Design review of a minibinder against a Planctomycetaceae protein

The target was an organic solvent tolerance-like N-terminal domain-containing protein from a Planctomycetaceae bacterium, or possibly one domain of it.

Target sequence: MSRLNAFFMLAVLSIASSARGDDFIPAELAAARAGEKATIEMRVESSRLLADRAEPVCFLNSQKNYRDSRNFTVVIFSKALKKFAEHGIENPAEYYAEKNLRVTGEIGLRQGNPQMIVEYPGQIEVVKVDEAE

Its site was a hydrophobic patch, largely on strands, bordered by charged and polar residues. The binder was a helical design of 67 residues.

Starting design: QSAFNRVFELFFKGKKEEVKKNIDYFAEKFTFQDYEDFLSAKSYIDEEEIKIMDEIIKKAKKIKKNQ

Predicted structure:
């Protein structure tokens, strides 16, 4: 089922659809798709857990410099971090570092850069090498 | 949930206006820990959001003085 760009002008255009077979796109192209639900492909080039605080927050970035204009950020707030811990992932910043991911959810924009606020571990898939030994 | 952490999440969700509508609420709940958490996260929020935080902090200090 597609997301309707027609929610404004072409709402009657019934070009629509479901979360299955979601588009997946490279992280550097995510900004053009803000507002859409999609699967983003990224490598975690940098990550940080802000832990020395009342409620931790985790950032996973597709660029070494999170202010890079090509950066895509996965944001995991403390409520979701508890779910990751229950799933066996105590520190997502360490766990996902340097891994290739597919992350599914709504693409947002913050300060001109695309992001995705992730609320549960099932939104993140670690991509494995097809040619494993 | 801490006052600052709630505000921080609202900023990331694009809900600055909800924070602005509730400045008195957040100021009343705002603790010294919230201030330290704000300072540690300051690089992750924009100039307008910093101004909103300054307003919350100013009101929080005023509430404390009027105790």
């Amino acid at each position: 089922m597609s997301r309707l760009n027609a929610f404004f002008m072409l709402a009657v255009l019934s070009i629509a659809s479901s979360a299955r077979g979601d588009d997946f796109i490279p992280a550097e192209l995510a900004a053009a798709r803000a507002g859409e639900k999609a699967t983003i492909e990224m490598r975690v080039e940098s990550s940080r857990l802000l832990a020395d605080r009342a409620e931790p927050v985790c950032f996973l970035n597709s660029q070494k410099n999170y202010r890079d204009s090509r950066n895509f950020t996965v944001v995991i707030f403390s409520k979701a971090l508890k779910k990751f811990a229950e799933h066996g992932i105590e520190n997502p910043a360490e766990y996902y570092a340097e891994k290739n991911l597919r992350v599914t959810g709504e693409i947002g924009l913050r300060q001109g850069n695309p992001q995705m606020i992730v609320e549960y571990p099932g939104q993140i898939e670690v991509v494995k090498v097809d040619e494993a030994e | 949930q801490s006052a600052f952490n709630r505000v921080f999440e609202l900023f990331f969700k694009g809900k600055k206006e909800e924070v602005k509508k509730n400045i008195d609420y957040f100021a009343e709940k705002f603790t010294f820990q919230d201030y330290e958490d704000f300072l540690s996260a300051k690089s992750y929020i924009d100039e307008e959001e910093i101004k909103i935080m300054d307003e919350i902090i100013k009101k929080a200090k005023k509430i404390k003085k009027n105790q």

At the start, binder F8 and F12 in helix 1 and Y44 in helix 3 covered the patch, formed by target L50, F59, V75 and F77. Around it, binder S2 and N5 met target E55, binder D37 met target R53 and A54, and binder E49 paired with target R110.

All structures and binding changes here were computed by a model that predicts and assesses interfaces, and none was measured. Each variant was made from the running best, initially the starting design, and compared with it.

1. When the binder took on N to Y at position 5 and Y to R at position 44, the predicted result was a large loss of binding. Binder N5 had hydrogen-bonded to target E55, and Y44 to target R48 while resting on L50 and F59. The variant could not be placed reliably. An arginine beside target R48 may have been repelled, though either substitution could have been responsible.

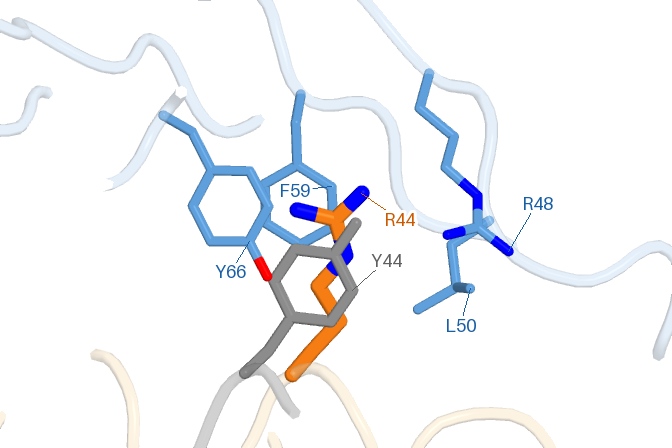
Y to R at position 44, with the old side chain gray, the new one orange, and target R48, L50, F59 and Y66 blue. Throughout, dashed lines are the polar contacts of just the one model drawn; the text goes by what most predictions agree on, which may be fewer bonds.

2. Looking at F to T at position 12 and I to M at position 45, the computed verdict was strongly unfavorable. Binder F12 had nestled among target F59, V75, F77 and R110, whereas I45 only grazed the target. No dependable binding mode emerged, plausibly because a small, polar threonine could not fill the ring's place.

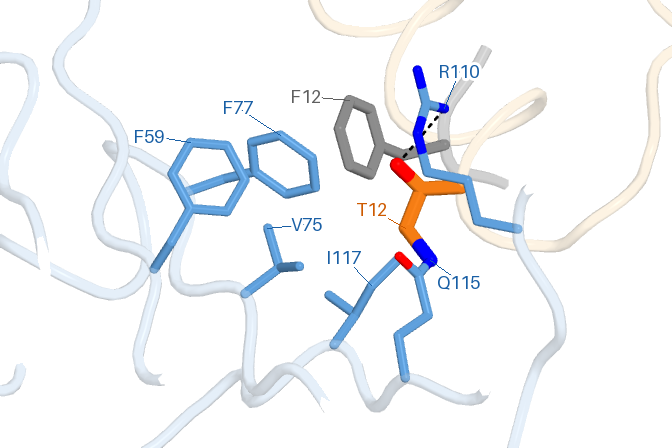
F to T at position 12, among target F59, V75, F77 and R110.

3. By prediction, F to I at position 8 with D to S at position 37 left the binder holding the target far less tightly. Binder F8 had lain against target F59 and F77, and D37 had hydrogen-bonded with target R53 and A54. Both replacements were smaller and may have fallen short, but the variant's placement was too uncertain to tell.

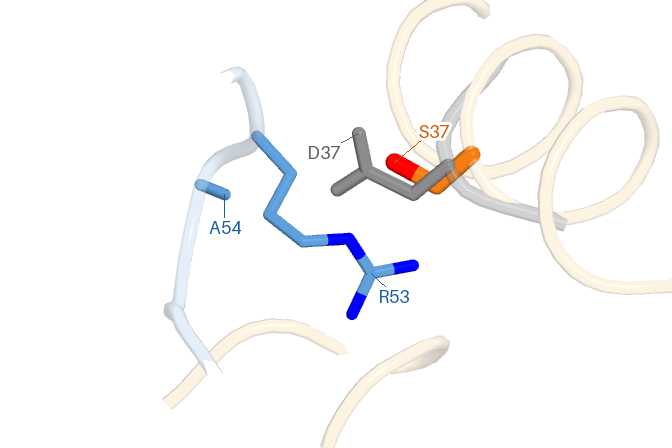
D to S at position 37, overlaid on the earlier design's pose, beside target R53 and A54.

4. Carrying S to E at position 43 and I to L at position 45, the binder was expected to attach more firmly. Binder S43 had only brushed target Y66 and R67, while the longer, acidic E43 formed a salt bridge with target R48 and a hydrogen bond to Y66. L45 stayed as marginal as I45, so the glutamate was the likelier cause, though it was not tested alone. This became the running best, and both substitutions were carried forward.

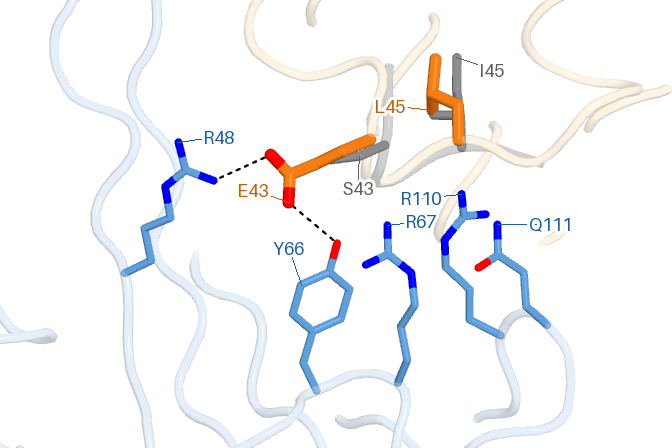
S to E at position 43 and I to L at position 45, with target R48, Y66, R67, R110 and Q111.

5. Once F to L at position 12 and Y to F at position 44 were introduced, the modelled verdict was severe impairment. Leucine removed the binder's ring from between target F59, V75 and F77, and phenylalanine lacked the hydroxyl for bonding to target R48. No trustworthy complex resulted, suggesting that hydrophobic character alone was not enough for this pair of positions.

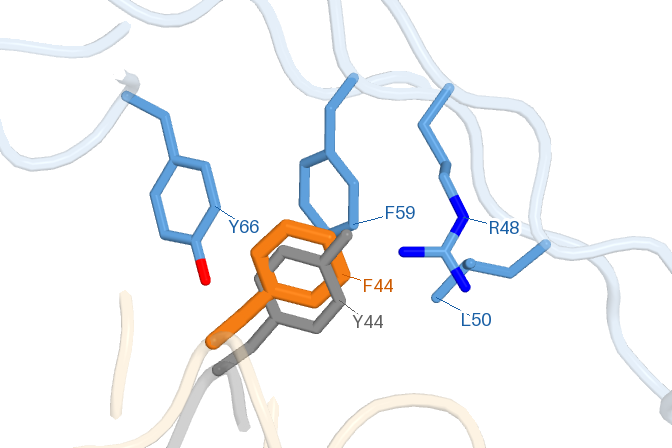
Y to F at position 44, near target R48, L50, F59 and Y66.

6. Giving the binder E to V at position 9 and E to D at position 49 resulted in a steep predicted loss of binding. Binder V9 still lay on target F77 and removed a like charge near target E55, while D49 kept the salt bridge to target R110. Binder K16 now sat close to that arginine, a possible repulsion, but otherwise the contacts did little to explain the loss.

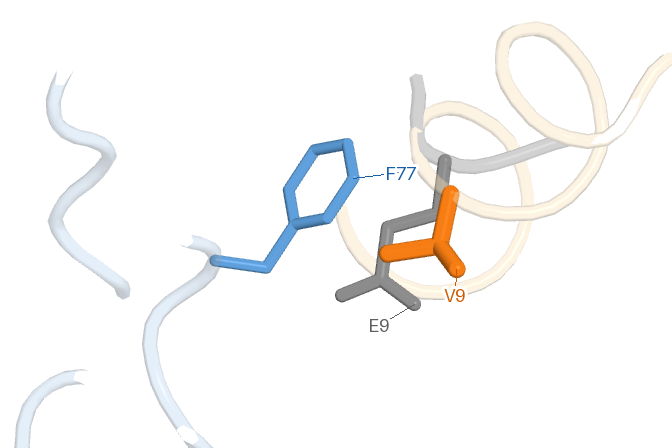
E to V at position 9, beside target F77.

7. For F to Y at position 12 and L to Y at position 45, the predicted verdict was very unfavorable. The model found no convincing way to seat the binder. A hydroxyl at position 12 may have suited the hydrophobic surroundings of target V75 and F77 poorly, or the bulkier Y45 may have crowded target R110 and Q111.

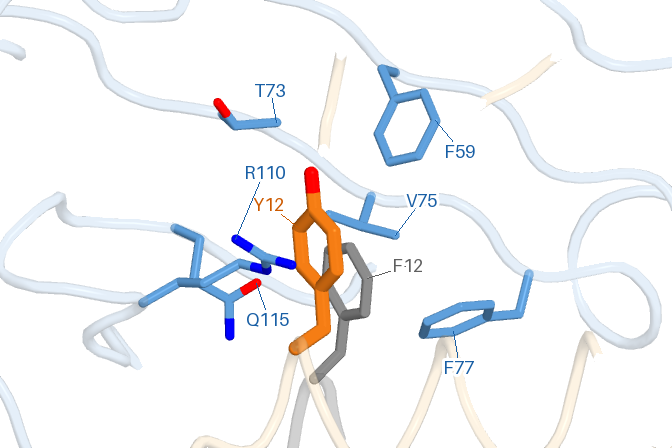
F to Y at position 12, among target F59, T73, V75, F77, R110 and Q115.

8. In the model, F to W at position 4 with Y to F at position 44 left the binder much more loosely bound. Binder F4 had skimmed target R53, and W4 made no lasting contact. F44 still covered target L50, F59 and Y66 and added a backbone hydrogen bond to Q111, but lost the bond to R48. Binder D37 also lost its bond to the backbone of target A54. Together with variant 5, this hinted that the tyrosine hydroxyl mattered, without isolating it.

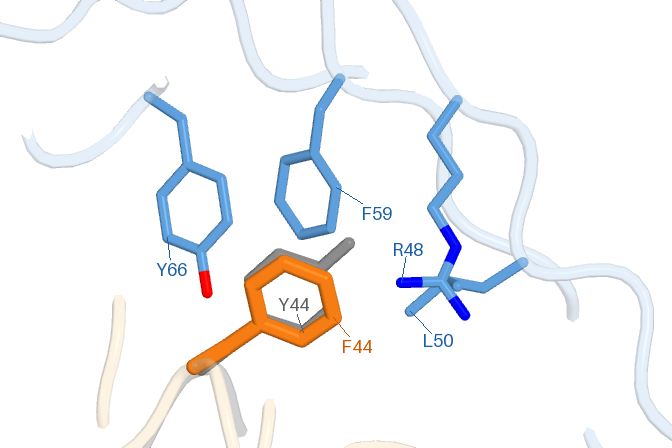
Y to F at position 44, with target R48, L50, F59 and Y66.

9. With Q to K at position 1 and Q to S at position 33, the binder was predicted to attach far less firmly. Binder Q1 had rested against target E55, which K1 hardly reached despite its opposite charge. Position 33 remained at the fringe, near target A54. These small changes did not account for so large a drop.

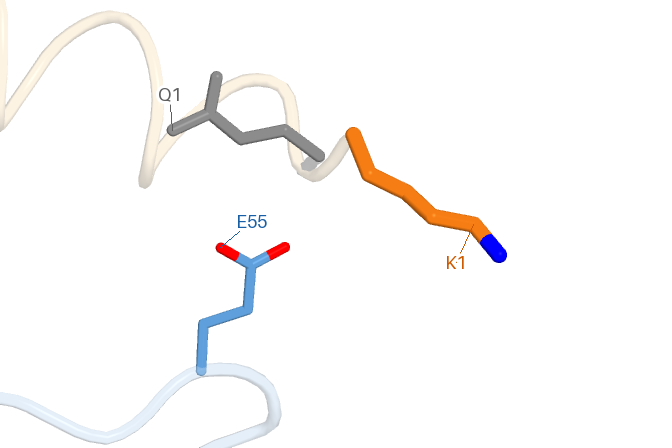
Q to K at position 1, near target E55.

10. When E to P at position 9 and F to I at position 12 were introduced, the computed verdict was heavy impairment. Both original binder residues had leaned on target F77, and the variant had no credible placement. Proline could have disrupted helix 1, and branched isoleucine may have been a poor substitute for a flat ring.

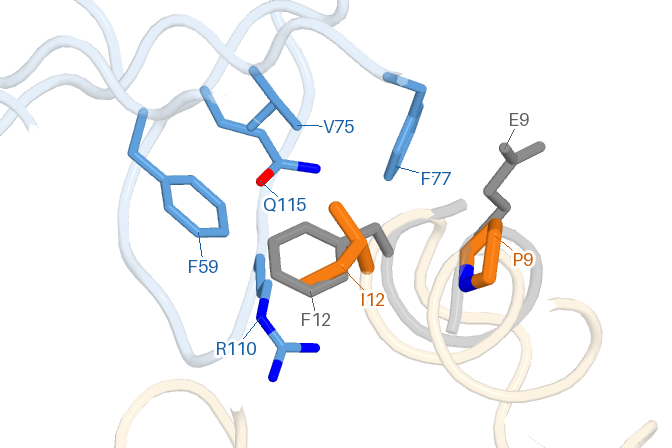
F to I at position 12 and E to P at position 9, with target F59, V75, F77 and R110.

11. When the binder took on D to Y at position 46 and E to A at position 49, the modelled result was a major loss of binding. Binder D46 had only lightly met target Q111, but E49 had formed a salt bridge with target R110, which alanine could not supply. That was a plausible cause, although the new contacts could not be read with confidence.

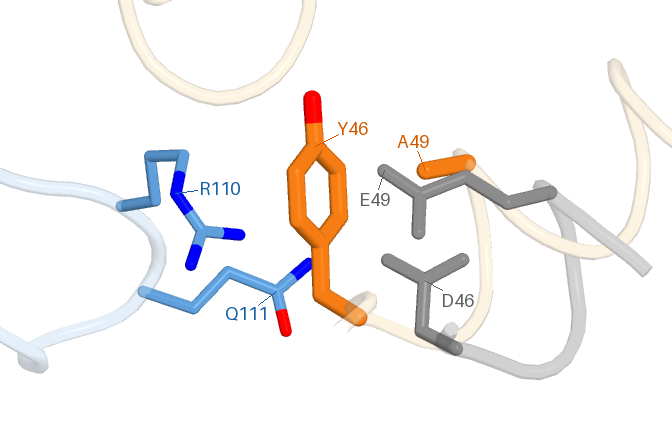
D to Y at position 46 and E to A at position 49, beside target R110 and Q111.

12. Looking at F to M at position 11 and K to P at position 13, the predicted verdict was sharply unfavorable. Binder F11 had made a backbone hydrogen bond to target R110, and K13 had scarcely reached target I117. No reliable arrangement was found. Methionine could in principle have kept a backbone bond, so suspicion fell on proline distorting the helix next to binder F12.

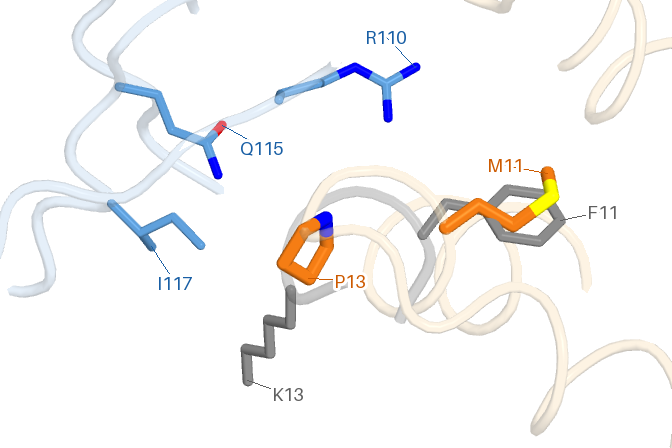
F to M at position 11 and K to P at position 13, near target R110, Q115 and I117.

13. As computed, Q to K at position 1 with D to H at position 46 left the binder gripping far less tightly. Binder H46 gained contact with target R110 and Q111, including a hydrogen bond to the latter, while K1 again drew back from target E55. The lysine shared with variant 9, or the loss of an acid near target R110, may have outweighed the added contacts.

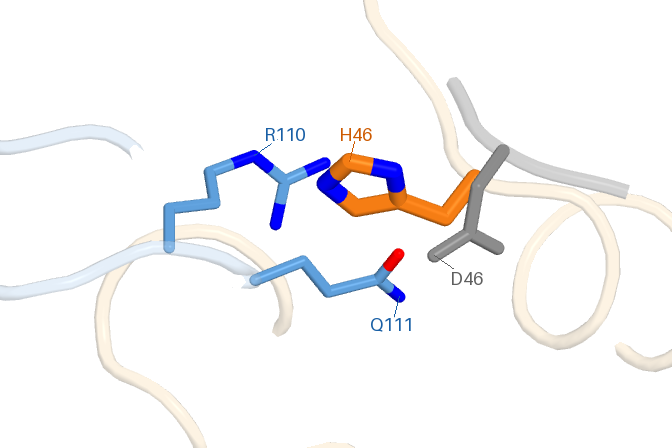
D to H at position 46, beside target R110 and Q111.

14. Carrying F to V at position 4 and L to F at position 45, the binder was expected to attach much less firmly. Binder F4 had been at the edge of target R53, and L45 at the edge of target R110 and Q111. Such faint contacts offered no explanation, and the variant's position on the target was unresolved.

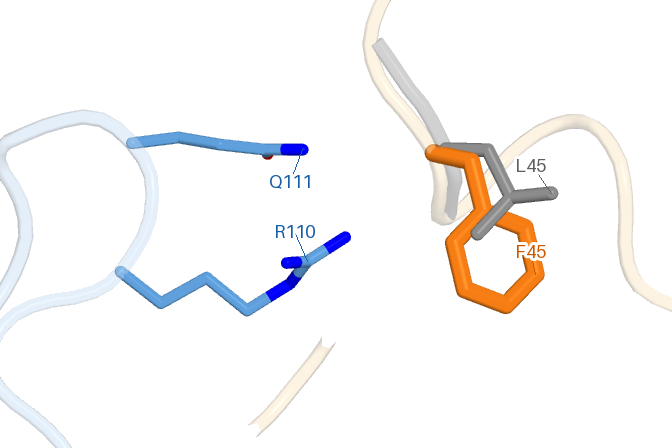
L to F at position 45, overlaid on the earlier design's pose, with target R110 and Q111.

15. With Q to L at position 33 and E to D at position 49 introduced, the predicted verdict was severe impairment. Binder Q33 had made only glancing contact with target R53 and A54, and the new complex was uncertain. Aspartate's shorter reach may have hurt, but it had still paired with target R110 in variant 6, so a broken salt bridge could not be assumed.

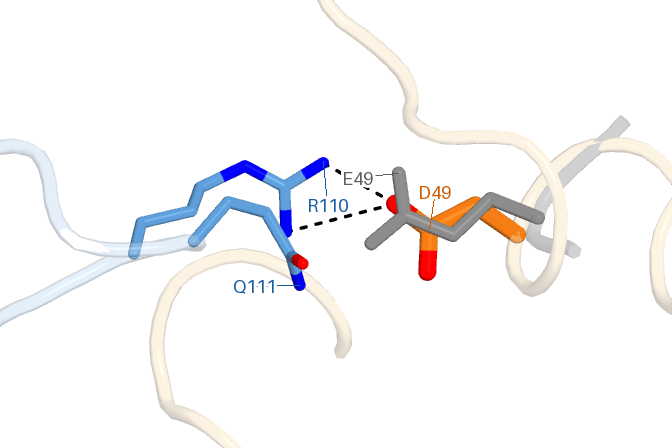
E to D at position 49, near target R110 and Q111.

16. Giving the binder N to K at position 5 and E to Q at position 9 resulted in a large computed loss of binding. On charge alone, both should have suited target E55, yet the binder found no settled position. The hydrogen bond and close fit of binder N5 against that glutamate may have counted for more than charge.

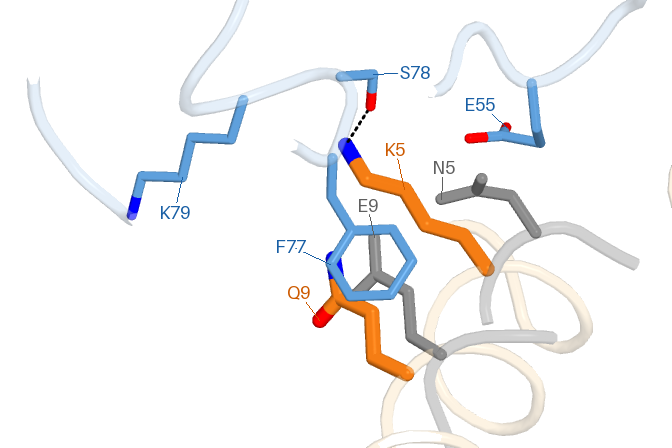
N to K at position 5 and E to Q at position 9, with target E55, F77, S78 and K79.

17. For F to K at position 11 and F to Y at position 12, the modelled verdict was strongly unfavorable. The complex was too uncertain to interpret. As in variant 7, tyrosine added a polar group where binder F12 had met target F59, V75 and F77, while lysine may have disturbed the binder's own packing.

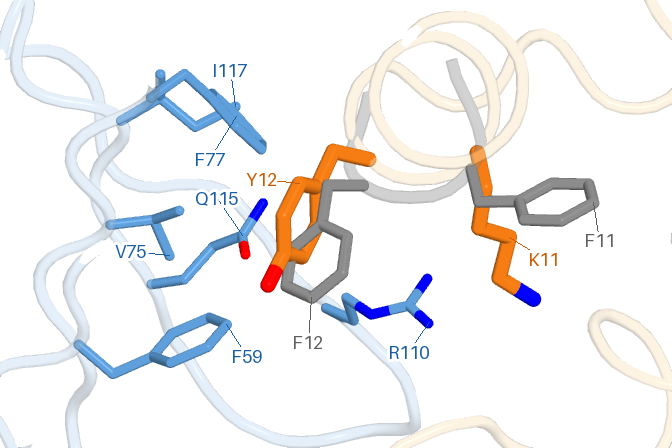
F to Y at position 12 and F to K at position 11, overlaid on the earlier design's pose, among target F59, V75, F77 and R110.

18. By prediction, S to T at position 2 with F to W at position 8 left the binder holding the target more tightly. Binder T2 kept the backbone hydrogen bond to target E55 and now also pressed against it. Binder F8 had lain on target V57, F59 and F77, whereas W8 lay on R53 and V57, and binder Q33 settled onto target A54. The broad indole may have suited the arginine's flat surface, though neither substitution was isolated. Both were kept.

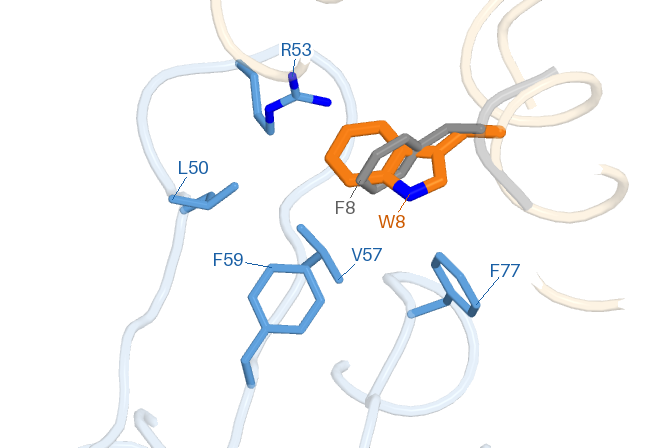
F to W at position 8, among target L50, R53, V57, F59 and F77.

Variant 18 was the best overall and was predicted to bind far better than the start. It carried S to T at position 2, F to W at position 8, S to E at position 43 and I to L at position 45.

Final design: QTAFNRVWELFFKGKKEEVKKNIDYFAEKFTFQDYEDFLSAKEYLDEEEIKIMDEIIKKAKKIKKNQ

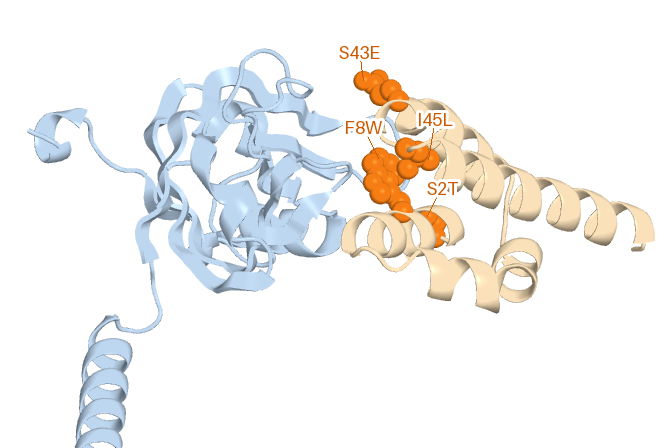
The whole final complex, with the target pale blue, the binder pale orange and the side chains that differ from the start as orange spheres.

The predictions favored an aromatic center on the binder: phenylalanine at position 12 against target F59, V75 and F77, tyrosine at 44 covering target L50, F59 and Y66 while bonding to R48, and tryptophan at 8 against target R53 and V57. Around it they favored acids facing the target's arginines, with binder D37 at R53, E43 at R48 and E49 at R110. Neutral polar side chains at binder positions 1, 2 and 5 suited target E55.

Because substitutions came in pairs, the cautions remained inferences. The predictions disfavored variants that replaced binder F12, Y44 or E49, even conservatively, put proline in helix 1, placed an aromatic ring at position 45, or offered lysine to target E55. They favored keeping F12 and Y44 in place while refining the fit around them.